Side-chain edits in a nanobody designed against an Amycolatopsis polyketide cyclase/dehydrase family protein

The target is an Amycolatopsis protein annotated as polyketide cyclase/dehydrase and lipid transport, and the sequence used may be a single domain of it. The binder is a 113-residue nanobody. All structures here are models, and every effect on binding is a computed estimate that no experiment has checked.

Target sequence: MSDIRRISPTEWVVYRGERFPAEITLPDRAELRRKGAAAVTVPITELDEWYSIRTWGTFLEHEFEVVDERDGRYSLFMMSGDGKWAERVWAEPEAHPEVAFQRMDRMTFVAVAPKHMVTGFREVRSDILPSYVARLKETDES

Starting nanobody: QVQLQESGGGLVQAGGSLRLSCAASGNTDSIYYMGWYRQAPGKEREFVAAIFWSGSTIYADSVKGRFTISRDNAKNTVYLQMNSLKPEDTAVYYCASNFGNYWGQGTQVTVSS

Structure prediction before any mutation:
């Protein structure tokens, strides 16, 4: 059974118990947007949480981040890819005529592929706020 | 069949901001993503940021938190807001779409100390 997923947003903040898509302006601000209202800007240190949810999937025996979905296709991203694997796959574009591949730079790859070619979905939550607070405490103690 | 036109480059002092624009024309319905690359003298071209059809964005680690990519669908235009600029951000910035086949001419960004 194929696993169809809708992707977005990838980062979230929680302010006074309410969750928002993250809009962070470093070094110290977050914007909070509700539909139909003006944005509210708060200090990052006043957030309850700041975390990411990133979706990963397996495409052609390698793991990609699943970053978008359109017209029955996923957009797949790999920033620190296996260069040897990528060179082998993209040396033979005729093997997968329904897939569009792009090497964006030496280690960064994008593919747009039919949904059925992507399996093994997993979501990864990463808490960002504790690391941010820890770096501020290091600066204050210097 | 897609044309890309960049603008907004220039000279700015460290800590400053610039906003780059990339206007797309032609068969824009075929675009799955648009993005920015940069190339400094003597270095390989590197990825900066991309925005996908749904509005999802990705950033290189070196610019995350300082640069923001956005899109105005009515104008078929993508923007790169560059804040907290550093001398190492100095490069020619290129707009690109789908599979490297559509590239702009490049716009110079120079960040002085």
């Amino acid at each position: 059974m194929s696993d169809i997923r809708r992707i977005s947003p990838t980062e979230w903040v929680v302010y006074r118990g309410e969750r928002f898509p993250a809009e962070i302006t470093l070094p110290d601000r977050a914007e909070l947007r509700r539909k139909g209202a003006a944005a509210v800007t708060v200090p990052i240190t006043e957030l309850d949480e700041w975390y990411s949810i990133r979706t990963w999937g397996t495409f052609l025996e390698h793991e990609f981040e699943v970053v978008d979905e359109r017209d029955g296709r996923y957009s797949l991203f790999m920033m620190s890819g296996d260069g040897k694997w990528a060179e082998r796959v993209w040396a033979e574009p005729e093997a997968h005529p329904e897939v569009a591949f792009q090497r964006m730079d030496r280690m960064t790859f994008v593919a747009v592929a039919p949904k059925h070619m992507v399996t093994g979905f997993r979501e990864v939550r990463s808490d960002i706020l504790p690391s941010y607070v820890a770096r501020l405490k290091e600066t204050d103690e210097s | 069949q897609v044309q890309l036109q960049e603008s907004g480059g220039g000279l700015v002092q460290a800590g400053g901001s610039l906003r780059l624009s990339c206007a797309a024309s032609g068969n824009t319905d075929s675009i799955y993503y648009m993005g920015w690359y940069r190339q400094a003298p003597g270095k390989e071209r590197e990825f900066v940021a991309a925005i996908f059809w749904s509005g999802s964005t990705i950033y290189a680690d070196s610019v995350k938190g300082r640069f923001t990519i956005s899109r105005d669908n009515a104008k078929n235009t993508v923007y790169l807001q560059m804040n907290s600029l550093k001398p190492e951000d100095t490069a020619v910035y290129y707009c690109a779409s789908n599979f490297g086949n559509y590239w702009g001419q490049g716009t110079q960004v120079t960040v002085s100390s």

The site lies mostly on β-strands and adjoining loops. Target V67, F77, M104, V110 and V112 offer nonpolar surface, bordered by charged D68, R70 and R106. Numbering is sequential along each chain, with no antibody scheme. Each candidate is built from and compared with the current lead, initially the starting nanobody.

The first candidate carries W53→Y in CDR2, where the tryptophan rests against target R70 and hydrogen-bonds through its backbone to target D68. Predicted binding is essentially unchanged, and the lead stays. Tyrosine keeps both contacts, suggesting that either aromatic ring can lie against the arginine.

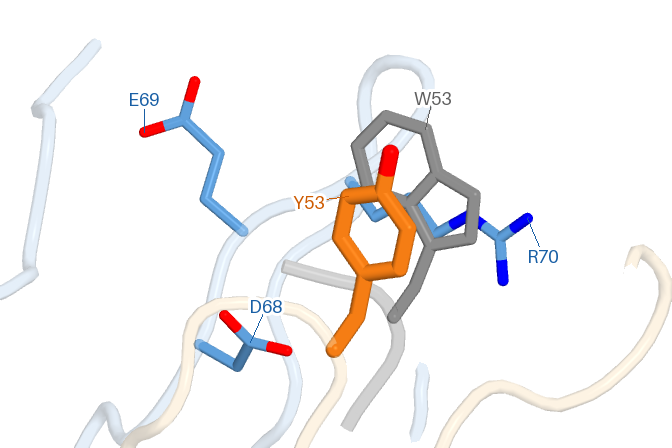
W53→Y beside target D68, E69 and R70, with the old side chain gray, the new one orange and target residues blue. Here and below, any dashes link polar atoms that lie close in one sampled model; the text goes by what most predictions agree on, which may be fewer bonds.

The next candidate pairs Y32→N in CDR1 with W53→S. Both original rings touch target R70, and Y32 also meets target V112. The pair is predicted to weaken binding and is dropped. No reliable pose emerges. Losing both rings around R70 is a plausible cause, but their effects cannot be separated.

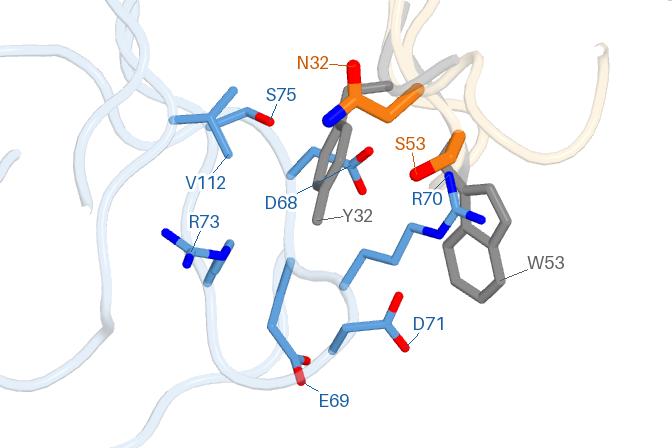
Y32→N and W53→S laid onto the earlier pose, near target D68, R70 and V112.

Y32→L and W53→R replace the same rings, together with F99→M in CDR3, whose phenylalanine contacts target A100, Q102 and V112. This is a poorer predicted binder and is set aside. Its placement is uncertain, so the cost of removing these aromatic surfaces cannot be traced to one position.

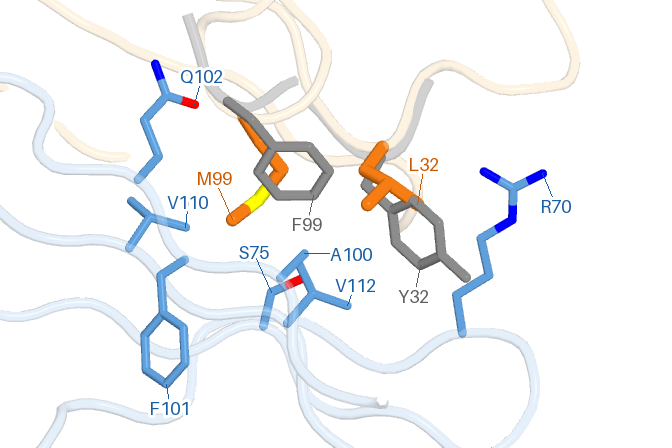
F99→M and Y32→L laid onto the earlier pose, near target R70, Q102 and V112.

In CDR1, S30→G accompanies I31→T. The serine has no steady contact, while the backbone of I31 hydrogen-bonds to target R70. The edits are predicted to stabilize the complex, and both enter the current lead. T31 keeps the bond and G30 only grazes R70. The contacts do not explain the gain, though glycine may let the loop settle more easily.

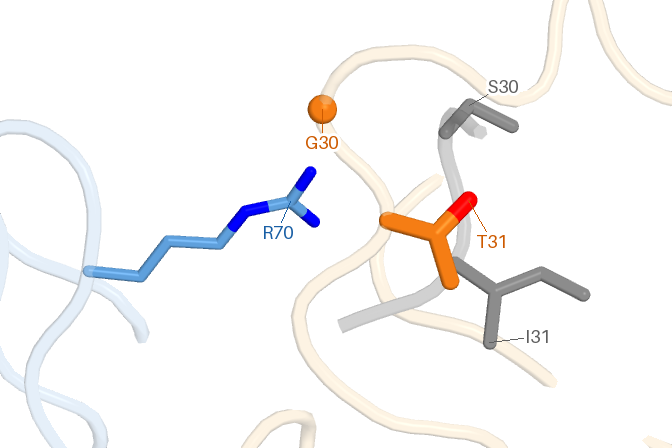
I31→T and S30→G beside target R70.

W53→R is next combined with N98→S in CDR3. The tryptophan lies against target R70, and the asparagine brushes target A100 and V112. Binding is predicted to weaken, so neither edit is kept. R53 puts positive charge close to R70, S98 skims target Q102, and binder T31 loses its bond to R70. Repulsion may outweigh the contacts that binder F99 gains with target A100, F101 and Q102.

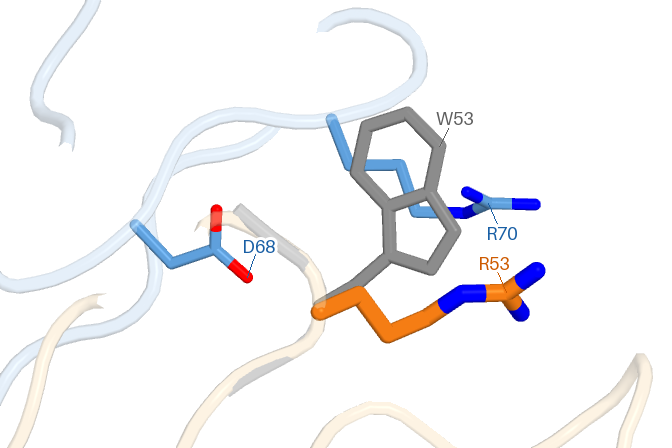
W53→R near target D68 and R70, with the old binder laid onto the new pose.

Another candidate joins W53→R, again replacing the ring beside target R70, with S56→N in CDR2, where serine lightly touches target S8 and V67. The combination is predicted to destabilize the complex and is discarded. N56 hydrogen-bonds to target T10 and the V67 backbone, and binder F99 gains contacts as before. R53 keeps its backbone bond to target D68 but again brings like charges together, a likely penalty.

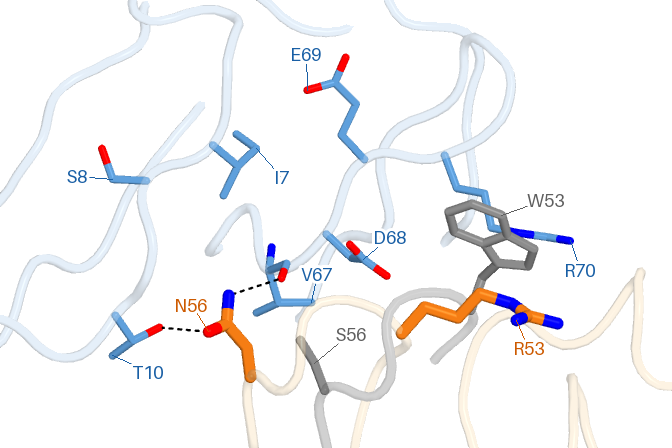
S56→N and W53→R near target S8, T10, V67, D68 and R70.

Y33→L alters a CDR1 tyrosine that hydrogen-bonds to target Q102 and lies against target V110 and V112. The result is a far poorer predicted binder, and the tyrosine stays. The model finds no dependable pose. Leucine is nonpolar but lacks the ring's reach and hydroxyl, either of which may matter here.

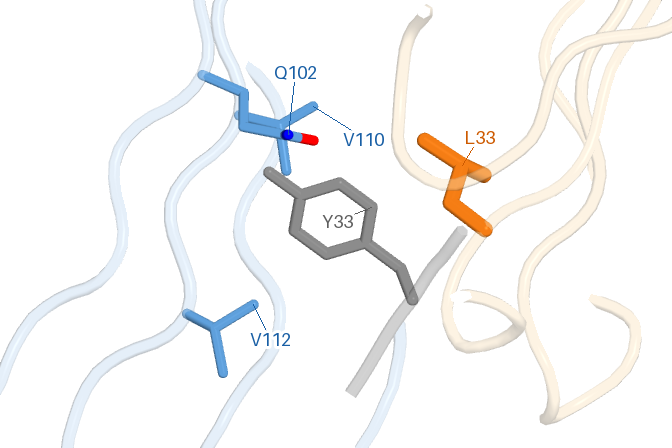
Y33→L near target Q102, V110 and V112.

S56→N is then made alone, at the serine that brushes target S8 and V67. It is predicted to strengthen binding and joins the current lead. The longer amide hydrogen-bonds to the backbones of both residues, apparently bridging a loop and a strand. This also points to W53→R as the liability in the earlier pairing.

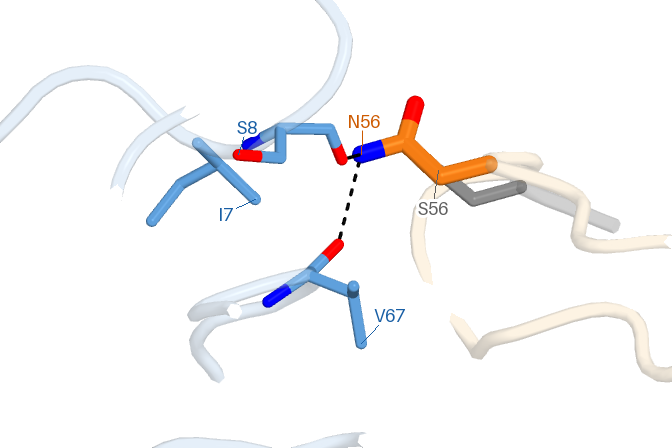
S56→N near target I7, S8 and V67.

F52→W and I58→N in CDR2 come with F99→G. F52 contacts target V67, D68 and S75, I58 contacts target V67 and F77, and F99 has no steady partner in this lead. The candidate is a better predicted binder, and all three edits carry forward. W52 extends to target F77 and V110, N58 hydrogen-bonds to target E65 while staying against F77, and G99 skims target Q102. Binder N56 gains a bond to the target T10 backbone, and the binder T57 backbone bonds to target R54. Binder Y32 and F47 lose touch with target R73 and M104, respectively. Broader nonpolar coverage and added polar bonds probably help, though no edit is isolated.

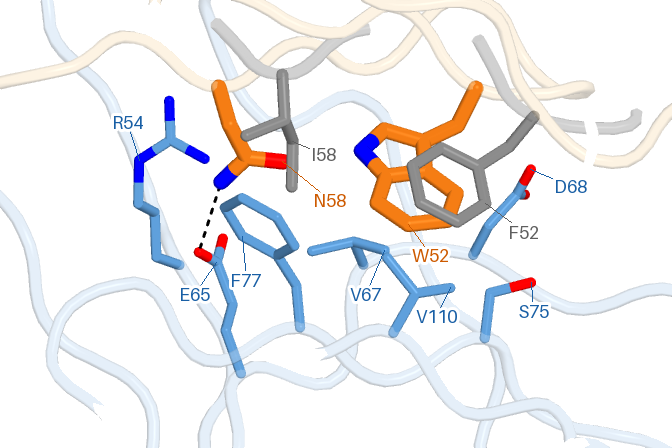
F52→W and I58→N near target R54, E65, V67, F77 and V110.

D29→I, T31→Y and Y32→K rework CDR1, where the D29 and T31 backbones bond to target R70 and Y32 touches target V112. Predicted binding weakens sharply, and the lead is retained. None of the new residues makes steady contact. In CDR2, W52 and S54 lose interactions with target D68, and N56 loses its bond to target S8, suggesting that the disturbance spreads between loops.

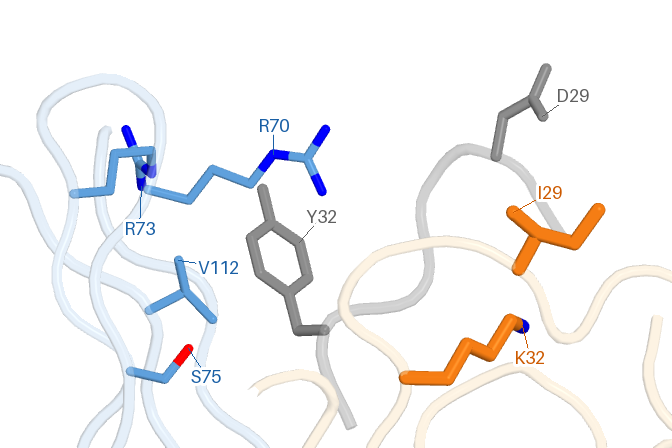
Y32→K and D29→I near target R70, R73, S75 and V112.

G30→R and N98→Q change a glycine with no steady contact and an asparagine that grazes target Q102. Together they are predicted to destabilize the complex greatly and are not adopted. R30 only brushes target R70, and Q98 has no regular partner. These sparse contacts leave the large loss unexplained.

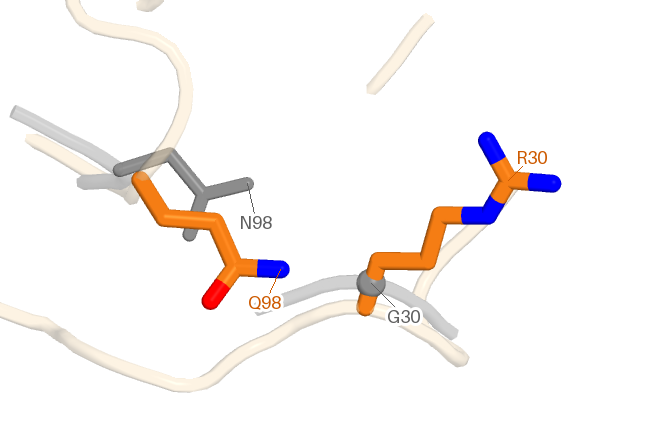
N98→Q and G30→R, with no target residue close enough to be drawn.

N56→L is paired with N101→L in CDR3. N56 bonds to the backbones of target S8, T10 and V67, whereas N101 has only a glancing contact with target Q102. This much poorer predicted binder is dropped. It cannot be placed with confidence. Leucine's side chain cannot hydrogen-bond, making position 56 the likelier cause, though the other edit may contribute.

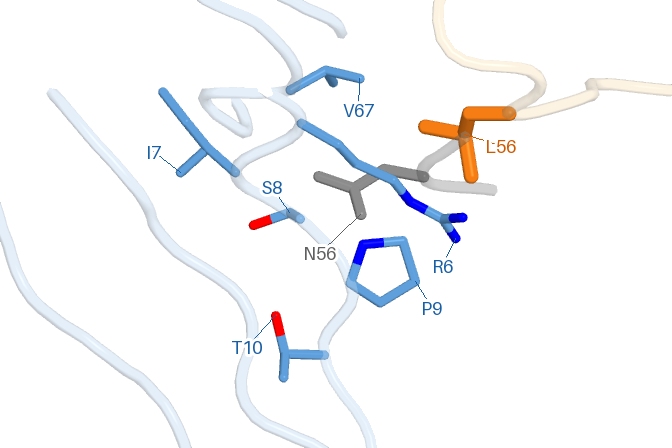
N56→L near target S8, P9, T10 and V67.

Y59→H edits a CDR2 residue that just reaches target M79. Binding is predicted to stay about the same, and the lead keeps tyrosine. Histidine makes the same faint contact, consistent with a peripheral position.

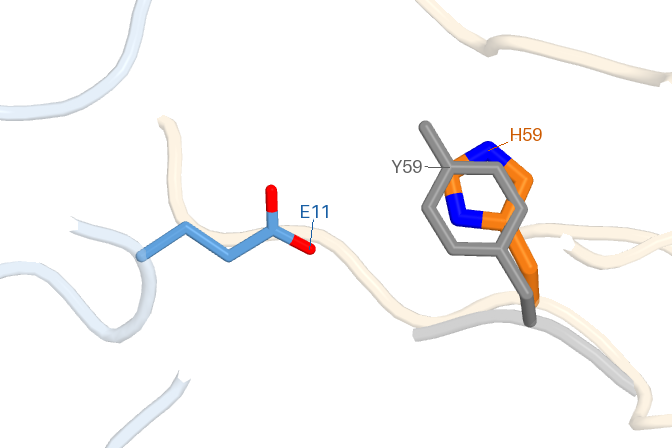
Y59→H near target E11.

Y33→A comes with S54→D in CDR2. Y33 now lies against target M104 and V110, and S54 hydrogen-bonds to target D68 through both backbone and side chain. The pair is predicted to weaken binding severely and is discarded. No trustworthy pose results. Alanine removes the ring and aspartate would face another negative charge, so either could be responsible.

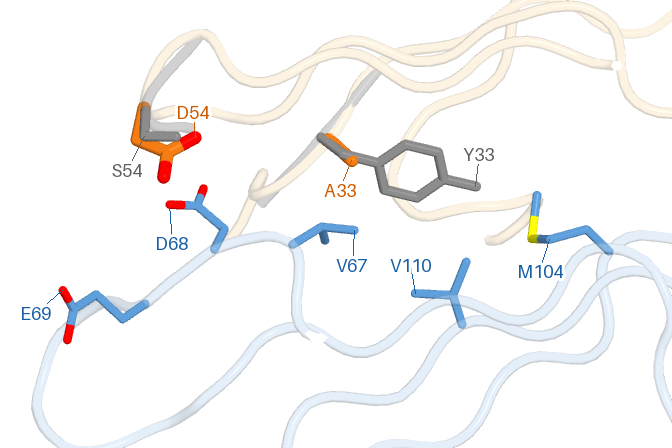
S54→D and Y33→A laid onto the earlier pose, near target D68, M104 and V110.

S54→T changes only that serine bonded to target D68. It too is predicted to destabilize the complex strongly, and serine is kept. Threonine touches D68 but forms neither bond, while binder N56 loses its bond to the target S8 backbone and gains one to T10. The added methyl probably upsets a tight local geometry.

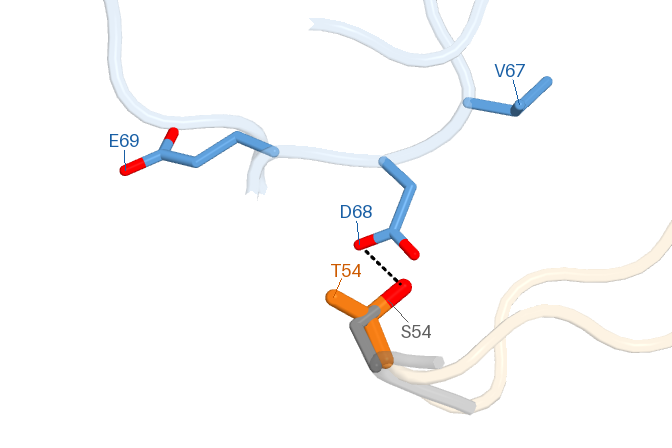
S54→T near target V67, D68 and E69.

The best design carries S30→G, I31→T, F52→W, S56→N, I58→N and F99→G. It is a far better predicted binder than the start, with a moderately confident modeled interface.

Final nanobody: QVQLQESGGGLVQAGGSLRLSCAASGNTDGTYYMGWYRQAPGKEREFVAAIWWSGNTNYADSVKGRFTISRDNAKNTVYLQMNSLKPEDTAVYYCASNGGNYWGQGTQVTVSS

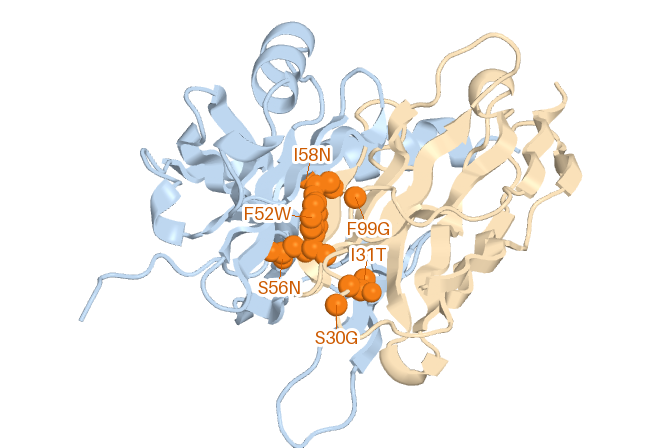
The final complex, with the target pale blue, the binder pale orange and side chains that differ from the start as orange spheres.

For this target, the predictions favor aromatic cover of the strands and closely fitted polar groups around them. Binder Y33 covers target M104 and V110, and W52, introduced alongside other edits, spans target V67, F77 and V110. Binder position 53 suits tryptophan or tyrosine against target R70, which the CDR1 backbone also holds. Binder position 54 favors serine at target D68, position 56 favors asparagine against target backbone, and N58 supplies an amide to target E65. Framework Y37 and F47 add nonpolar contact and E44 forms a salt bridge with target R106, though none was varied. The models argue against positive charge at binder position 53, a branched side chain at 54, loss of the ring at 33, and wholesale replacement of the CDR1 residues beside target R70.